# Side-chain swaps in a minibinder against an SCP2 domain-containing protein

The target was an SCP2 domain-containing protein from Diptera.

Target sequence: MSLKSESVIERVRARLDKIDPANRQVTNVYKVKITVGGNVTKTWILDLKNVKLYEGDDSAECTLICDDQAFLDIADKKMEAKEAREKGLLSVEGEMDLAMKLVPYIATI

Starting binder sequence: MSEEELRRLLYEAFRELFEEELRKSPRSEESKKEILKRVYNKAARRVVFDEGVPGIVYAPFLNGDYSDEKINRAYNVFKAAFEDVKREILGR

Structure prediction before any mutation:
């Protein structure tokens, strides 16, 4: 059984294939914890240093914790990040300026 | 908007945040450096969640251009505006 967020993960993977190596500026490692009913159900590593996206719980500099449905709704522009945070569906831990660098990539998914 | 305009608006936002955080700080327990670190993090969080002046101005600067180059420019301007404020407050 797959999570709703996995369709978004595949869109992110497709975006990674289009990164211009000569002009690449975001090279940090992020962790994305997907929750269902408040419980972490799947964890992804978005390793922009090595341009990899995989399921795992390795070390990361910034962690996004997001509800499965909310993750899809944000990607589909049906919910804003601010709204998701206010509803307790999205939180961010770690280096906040690294989260800031990531936001524009999400906006184009 | 231009990089110069973004830098100016972010500078003003960092100044306002610093004054707000300074007023909240325990009198003898927190240095200006610690307050500035908190200000930087709060401003970054506001960009992440499209809140306040930092959030409102960052997206219009990008203006639909989400290339790595434009993203890096916005990020560097954000850091430069903060360094301007930090230099002023700490005297270098």
């Amino acid at each position: 059984m797959s999570l709703k967020s996995e369709s978004v993960i595949e869109r992110v993977r497709a975006r990674l294939d289009k990164i211009d190596p000569a002009n690449r500026q975001v090279t940090n490692v992020y962790k994305v914890k997907i929750t269902v009913g408040g419980n972490v159900t799947k964890t992804w590593i978005l390793d922009l240093k090595n341009v990899k996206l995989y399921e795992g719980d390795d070390s990361a500099e910034c962690t996004l914790i997001c509800d499965d449905q909310a993750f899809l709704d944000i990607a589909d522009k049906k919910m804003e990040a601010k709204e998701a945070r206010e509803k307790g569906l999205l939180s961010v831990e770690g280096e906040m300026d690294l989260a800031m660098k990531l936001v524009p990539y999400i906006a184009t998914i | 908007m231009s990089e110069e305009e973004l830098r100016r608006l972010l500078y003003e936002a960092f100044r306002e945040l610093f004054e707000e955080e300074l007023r909240k700080s325990p009198r003898s327990e927190e240095s200006k450096k610690e307050i500035l670190k908190r200000v930087y993090n709060k401003a970054a969080r506001r960009v992440v969640f499209d809140e306040g002046v930092p959030g409102i101005v960052y997206a219009p600067f990008l203006n639909g251009d989400y290339s790595d180059e434009k993203i890096n420019r916005a990020y560097n301007v954000f850091k430069a505006a903060f360094e301007d404020v930090k230099r002023e407050i700490l005297g270098r």

Every structure and every effect on binding described here was computed rather than measured.

## Round 1: Y58->E

If Y58->E was made, binding was predicted to be poorer. The tyrosine, in binder helix 3, had rested against target M100, whereas glutamate found no lasting partner. Binder L62 also lost contact with target P104. A charged side chain was probably a poor substitute for a ring beside nonpolar methionine, and the starting design was kept.

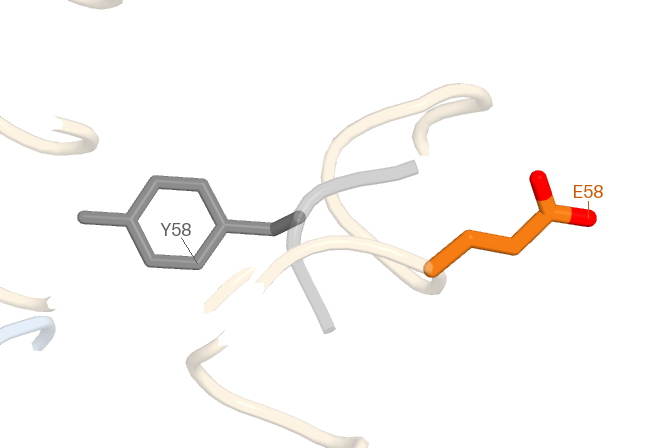
Y58->E, with the old binder overlaid on the new pose and no target residue near enough to draw; close-ups show old side chains in gray, new ones in orange and target residues in blue. The close-ups each come from a single predicted structure, whose polar contacts are dashed; the description keeps to bonds found in a majority of the models.

## Round 2: N41->R and G55->A

With N41->R and G55->A, predicted binding weakened sharply. N41 in binder helix 2 had only grazed target M96, and G55 in helix 3 had made no consistent contact. The variant could not be placed reliably on the target and was dropped. Those sparse contacts did not explain the loss, and neither swap could be blamed individually.

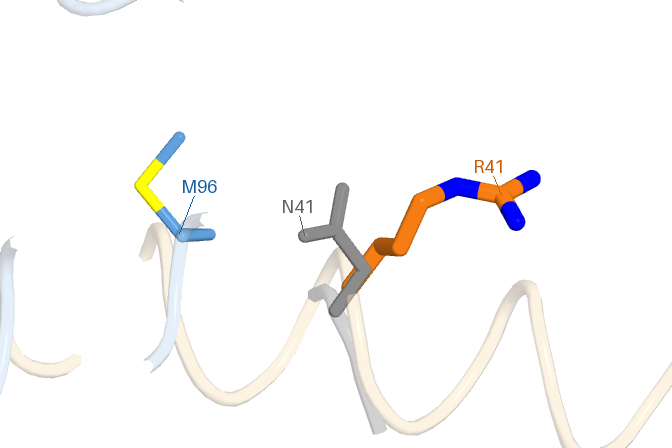
N41->R beside target M96, with the variant overlaid on the earlier pose.

## Round 3: A44->Q

Modeling suggested that, upon A44->Q, the binder lost much of its affinity. This helix 2 alanine had sat against target M96 and D97, and no credible complex emerged with glutamine. The site probably suited a small, nonpolar methyl group, so alanine stayed.

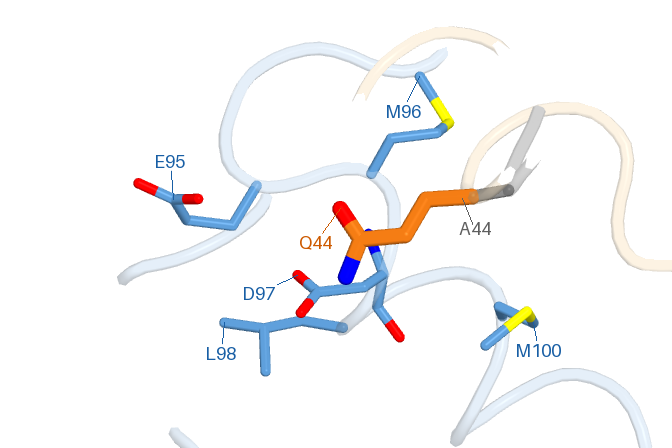
A44->Q overlaid on the earlier pose, near target E95, M96, D97, L98 and M100.

## Round 4: D68->E

If D68->E was made, binding was expected to be better. Aspartate, in binder helix 4, had touched and hydrogen-bonded to target Y105. Glutamate kept the packing there but exchanged that bond for a salt bridge with target R24, a hydrogen bond to the Q25 backbone and contact with V26.

Its extra methylene apparently brought this target loop within reach, outweighing the loss of a backbone hydrogen bond between binder Y66 and target R15. This became the best design so far.

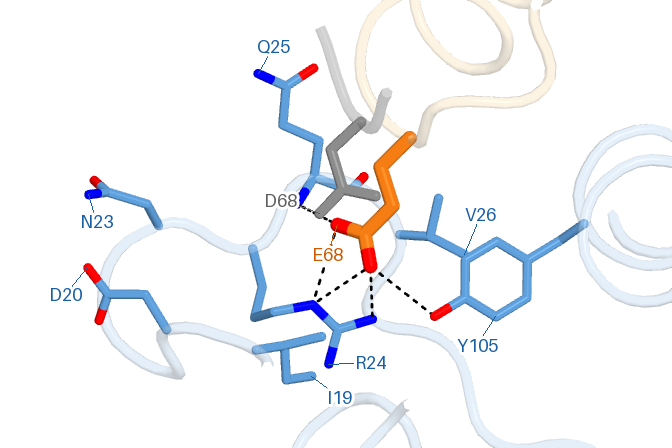
D68->E among target residues including R24, Q25, V26 and Y105.

## Round 5: A44->Y

With A44->Y, computed binding fell steeply. In the best design so far, the alanine nestled against target M96, D97 and M100. Tyrosine gave no dependable binding arrangement, plausibly because its ring could not fit where the two proteins approached so closely. The swap was discarded.

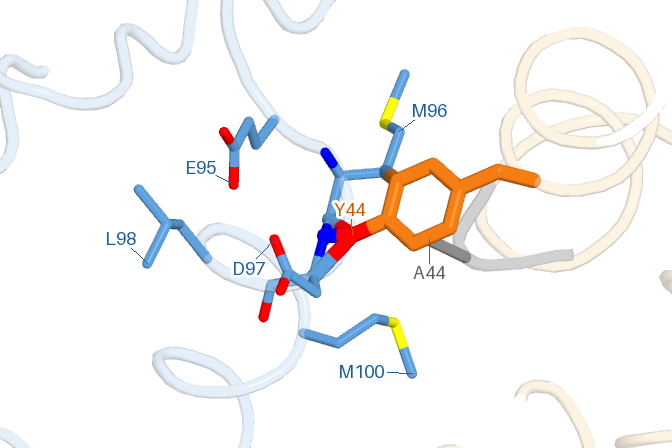
A44->Y near target E95, M96, D97, L98 and M100.

## Round 6: Y75->E

Modeling suggested that Y75->E cost the binder a great deal of affinity. The helix 4 tyrosine had hydrogen-bonded to target D97 and lain against both D97 and K101. Glutamate formed a salt bridge with K101 but lost D97. Nearby, binder I71 lost contact with target K101, and binder K79 came close to that like charge.

The new salt bridge apparently could not replace a ring that both packed and donated a hydrogen bond. Tyrosine was retained.

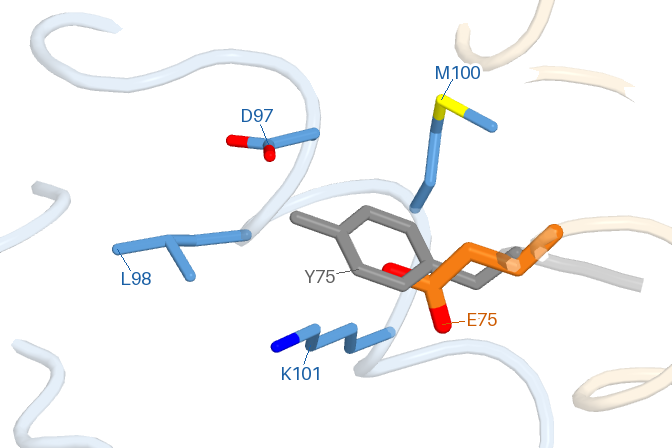
Y75->E with target D97, L98, M100 and K101.

## Round 7: F49->D and E51->F

If F49->D and E51->F were made together, binding was predicted to be far poorer. F49 in binder helix 2 had packed against target A81, K82, R85 and L90. E51, in the following binder loop, had touched target K82 and formed a salt bridge with R85.

The variant had no convincing placement and was rejected. Losing the aromatic packing, the charge pair or both could have been responsible.

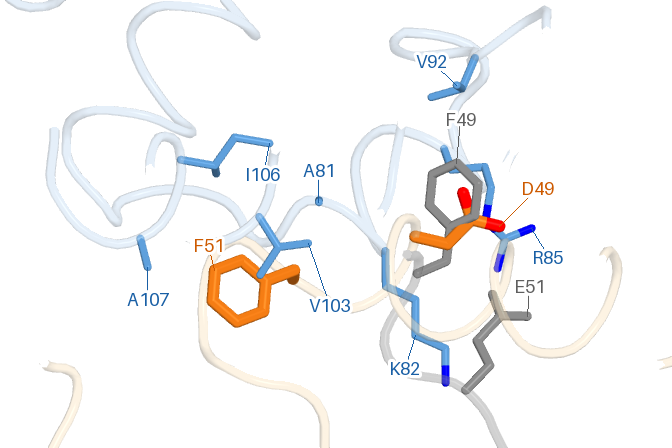
F49->D and E51->F, with target residues including A81, K82 and R85.

## Round 8: A44->S

With A44->S, modeled binding weakened greatly. Alanine's fit against target M96, D97 and M100 gave way to an uncertain complex. Serine adds only a hydroxyl, so, taken with glutamine and tyrosine, it suggested that this position needed to be nonpolar as well as small. Alanine again stayed.

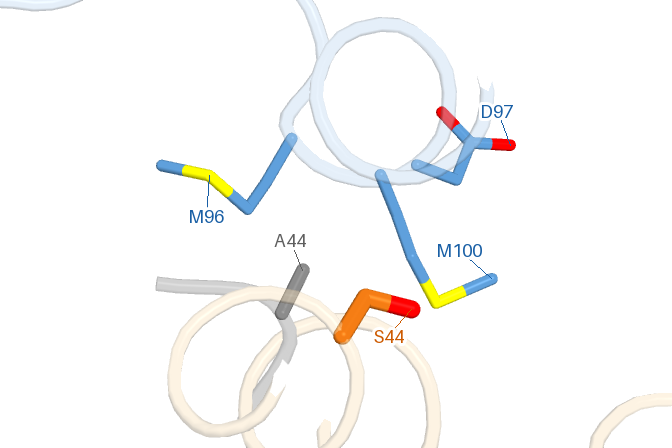
A44->S beside target M96, D97 and M100.

## Round 9: V48->I

Modeling suggested that, upon V48->I, the binder retained about the same affinity. The helix 2 valine had contacted target A99 and M100, and isoleucine reached M96 too. There seemed to be room for another nonpolar carbon but no clear reward for it, so valine was kept.

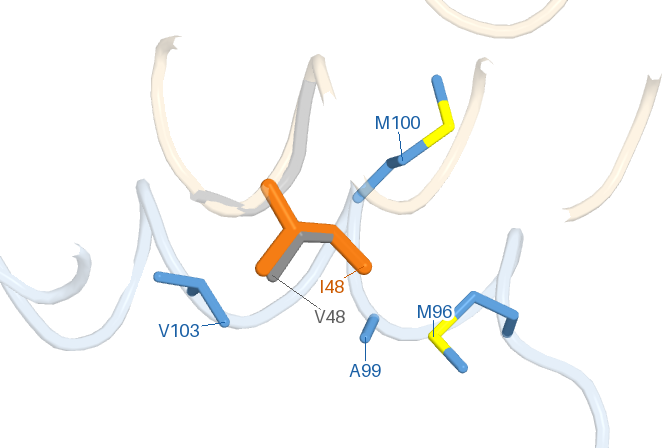
V48->I with target M96, A99, M100 and V103.

## Round 10: F49->I

If F49->I was made, binding was expected to be poorer. Isoleucine still touched target R85, and its backbone hydrogen-bonded to that of K82, but the ring's packing against A81, K82 and L90 was gone. Added contacts at binder Y66 and E68 did not compensate. The broad ring probably covered this patch better than a shorter, branched group, and it was retained.

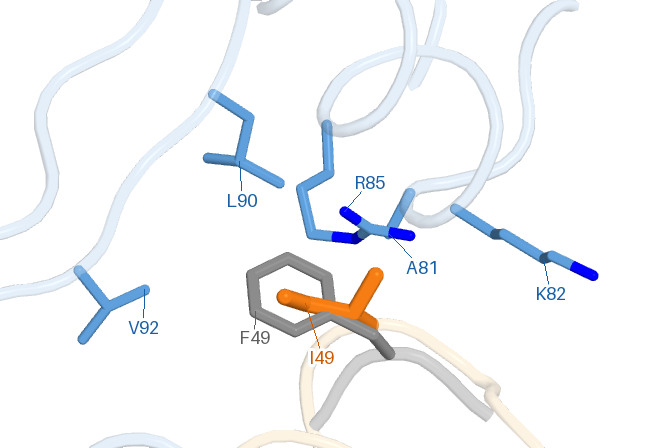
F49->I near target A81, K82, R85, L90 and V92.

## Round 11: N41->R

With N41->R, predicted binding improved. Where asparagine had merely brushed target M96, arginine packed against it and hydrogen-bonded to the backbone of G94, in a target loop. Its long stem and hydrogen-donating tip plausibly served both contacts. Binder E68 also gained a hydrogen bond to the target V26 backbone. The best design so far now carried R41 and E68.

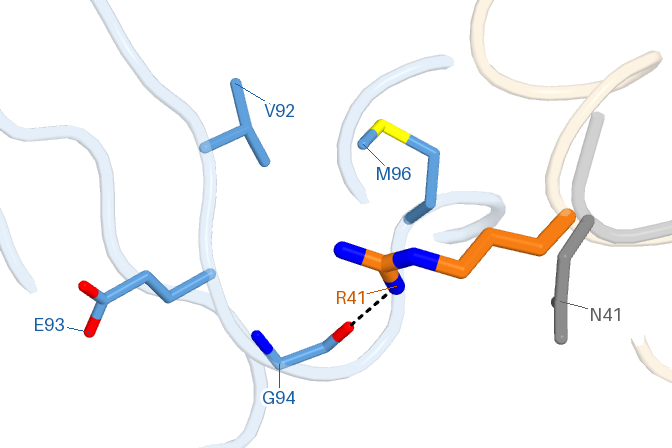
N41->R with target V92, E93, G94 and M96.

## Round 12: E68->D

Modeling suggested that, upon E68->D, the binder suffered a large loss of affinity. Glutamate had engaged target R24, Q25, V26 and Y105, while the shorter aspartate yielded no trustworthy complex. E68 stayed.

Reduced reach was probably only part of the reason, since the starting design had docked with D68. This variant shared the combination of R41 and D68 with round 2, so that earlier loss could not simply be assigned to G55->A.

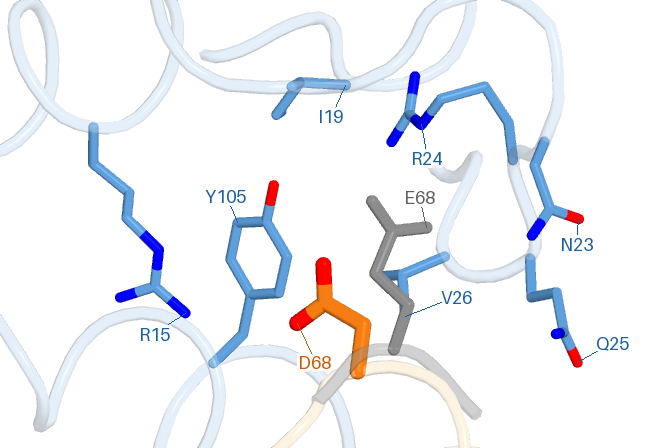
E68->D overlaid on the earlier pose, near target residues including R24, Q25, V26 and Y105.

## Round 13: P54->F

If P54->F was made, binding was predicted to be poorer. Neither residue at this helix 3 position made lasting contact with the target, although binder A44 lost its packing against target M100. Removing proline may have altered the binder's local shape, but the contacts offered no direct explanation. The variant was set aside.

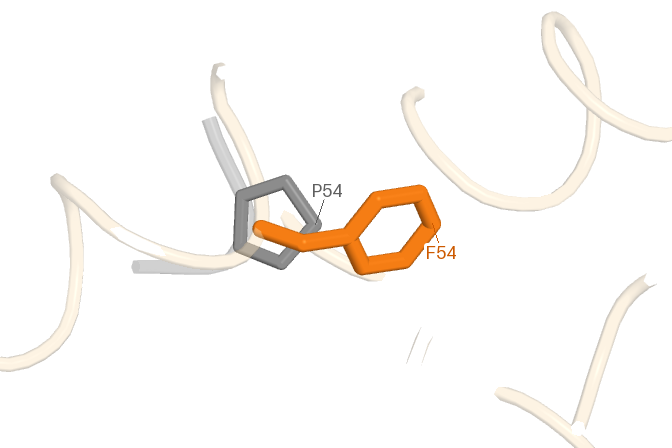
P54->F, with no target residue close enough to draw.

## Round 14: R45->V

With R45->V, computed binding weakened severely. The helix 2 arginine had leaned on target M96 and R85, despite sharing the latter's positive charge. Valine removed that charge, yet left the binder without a reliable placement. Its short, branched side chain may have reached M96 poorly or destabilized the helix. The swap was not kept.

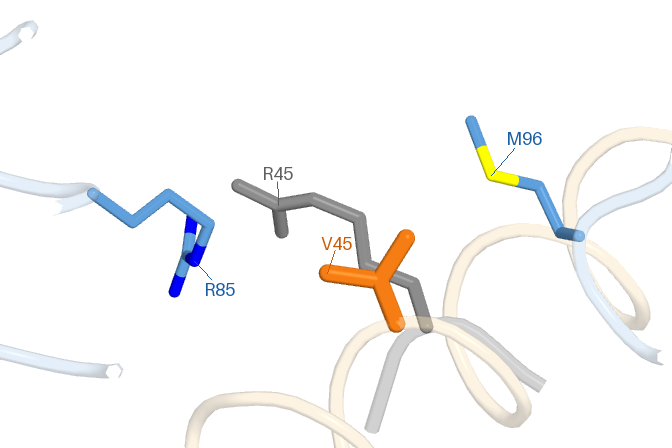
R45->V beside target R85 and M96.

## Round 15: V47->L

Modeling suggested that V47->L took away much of the binder's affinity. The helix 2 valine had pressed against target M100, and leucine produced no well-defined complex. Because both are hydrophobic, length or branching was the likely problem. Valine remained.

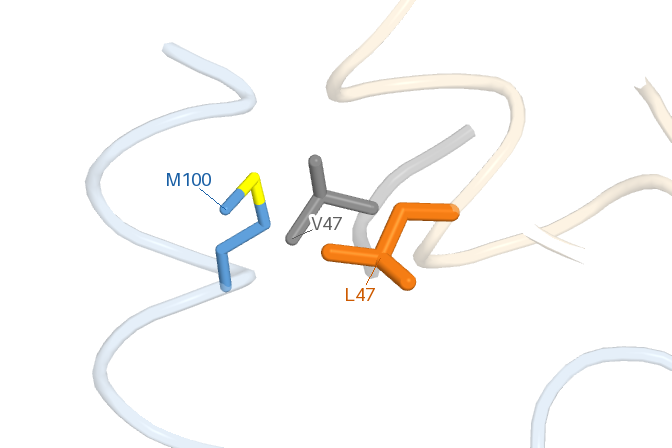
V47->L next to target M100.

## Round 16: Y75->S and F78->Y

If Y75->S and F78->Y were made, binding was expected to be far poorer. In binder helix 4, Y75 had engaged target D97 and K101, and F78 had rested on M100. The variant could not be positioned with confidence and was dropped. Serine may have been too short, or the new hydroxyl at 78 unwelcome beside methionine, but the effects could not be separated.

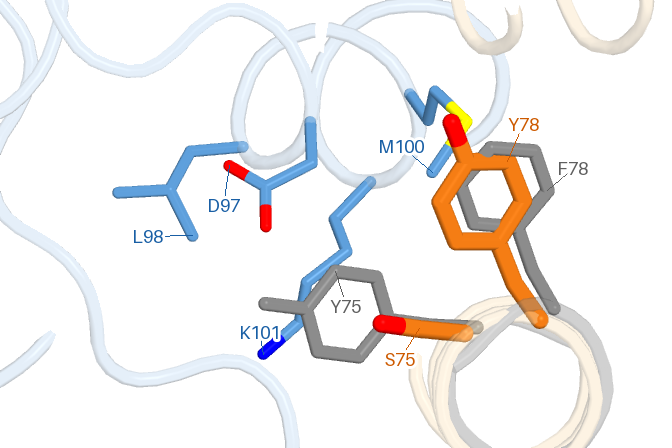
Y75->S and F78->Y overlaid on the earlier pose, with target D97, L98, M100 and K101.

## Round 17: R45->Q and P54->F

With R45->Q and P54->F, predicted binding improved. Binder Q45 kept the contact with target M96 without placing a positive charge near target R85, while binder F54 still had no consistent partner.

Since P54->F alone had been unfavorable in the same design, the gain pointed to R45->Q. Glutamine probably relieved repulsion while, unlike valine, retaining reach and suiting the helix. Both swaps were carried forward.

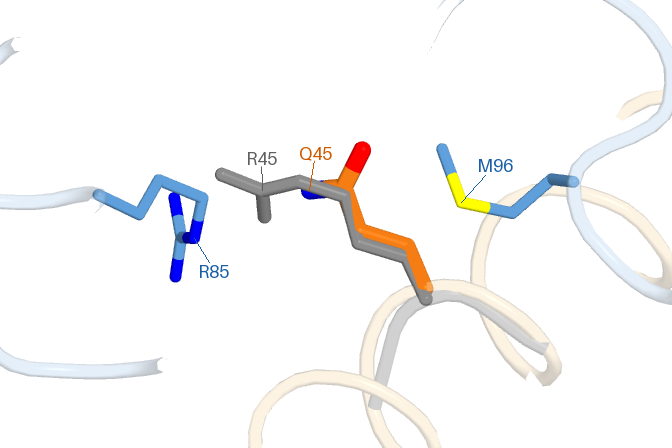
R45->Q beside target R85 and M96.

## What the predictions favored

The best design overall came from round 17 and carried N41->R, R45->Q, P54->F and D68->E. It was predicted to bind far better than the start, with a confidently modeled interface.

Final binder sequence: MSEEELRRLLYEAFRELFEEELRKSPRSEESKKEILKRVYRKAAQRVVFDEGVFGIVYAPFLNGDYSEEKINRAYNVFKAAFEDVKREILGR

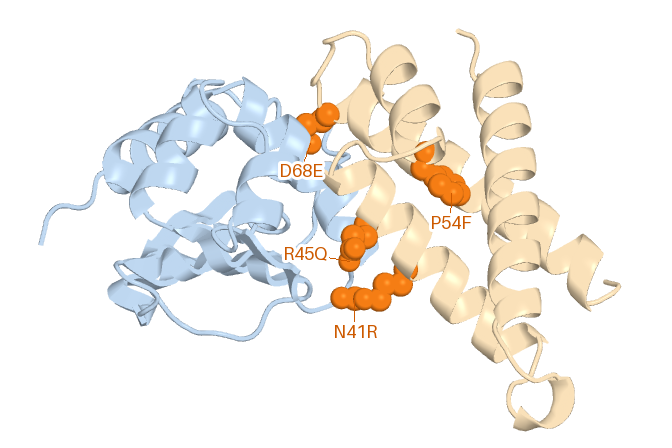
The final complex, with the target pale blue, the binder pale orange and side chains that differ from the start as orange spheres.

The predictions favored close nonpolar packing around target M96 and M100. On the binder, that meant alanine at 44, valine at 47 and valine or isoleucine at 48, with the rings of Y58 and F78 also meeting M100. Binder F49 covered the patch around target A81 and L90, while binder Y66 and I71, never varied, lay against target P104.

Around this core, the predictions favored polar side chains with enough reach: glutamate at binder 68 for the target's R24 to V26 loop, arginine at 41 for the target G94 backbone, neutral glutamine at 45, and tyrosine at 75 to join binder Y40 in hydrogen-bonding to target D97. The benefit of R41 appeared only alongside E68, and F54 showed no benefit of its own.

The changes to avoid in the binder, according to the models, were added bulk or polarity at 44, valine at 45, leucine at 47, a shorter acid at 68, and loss of the aromatic rings at 49, 58 or 75.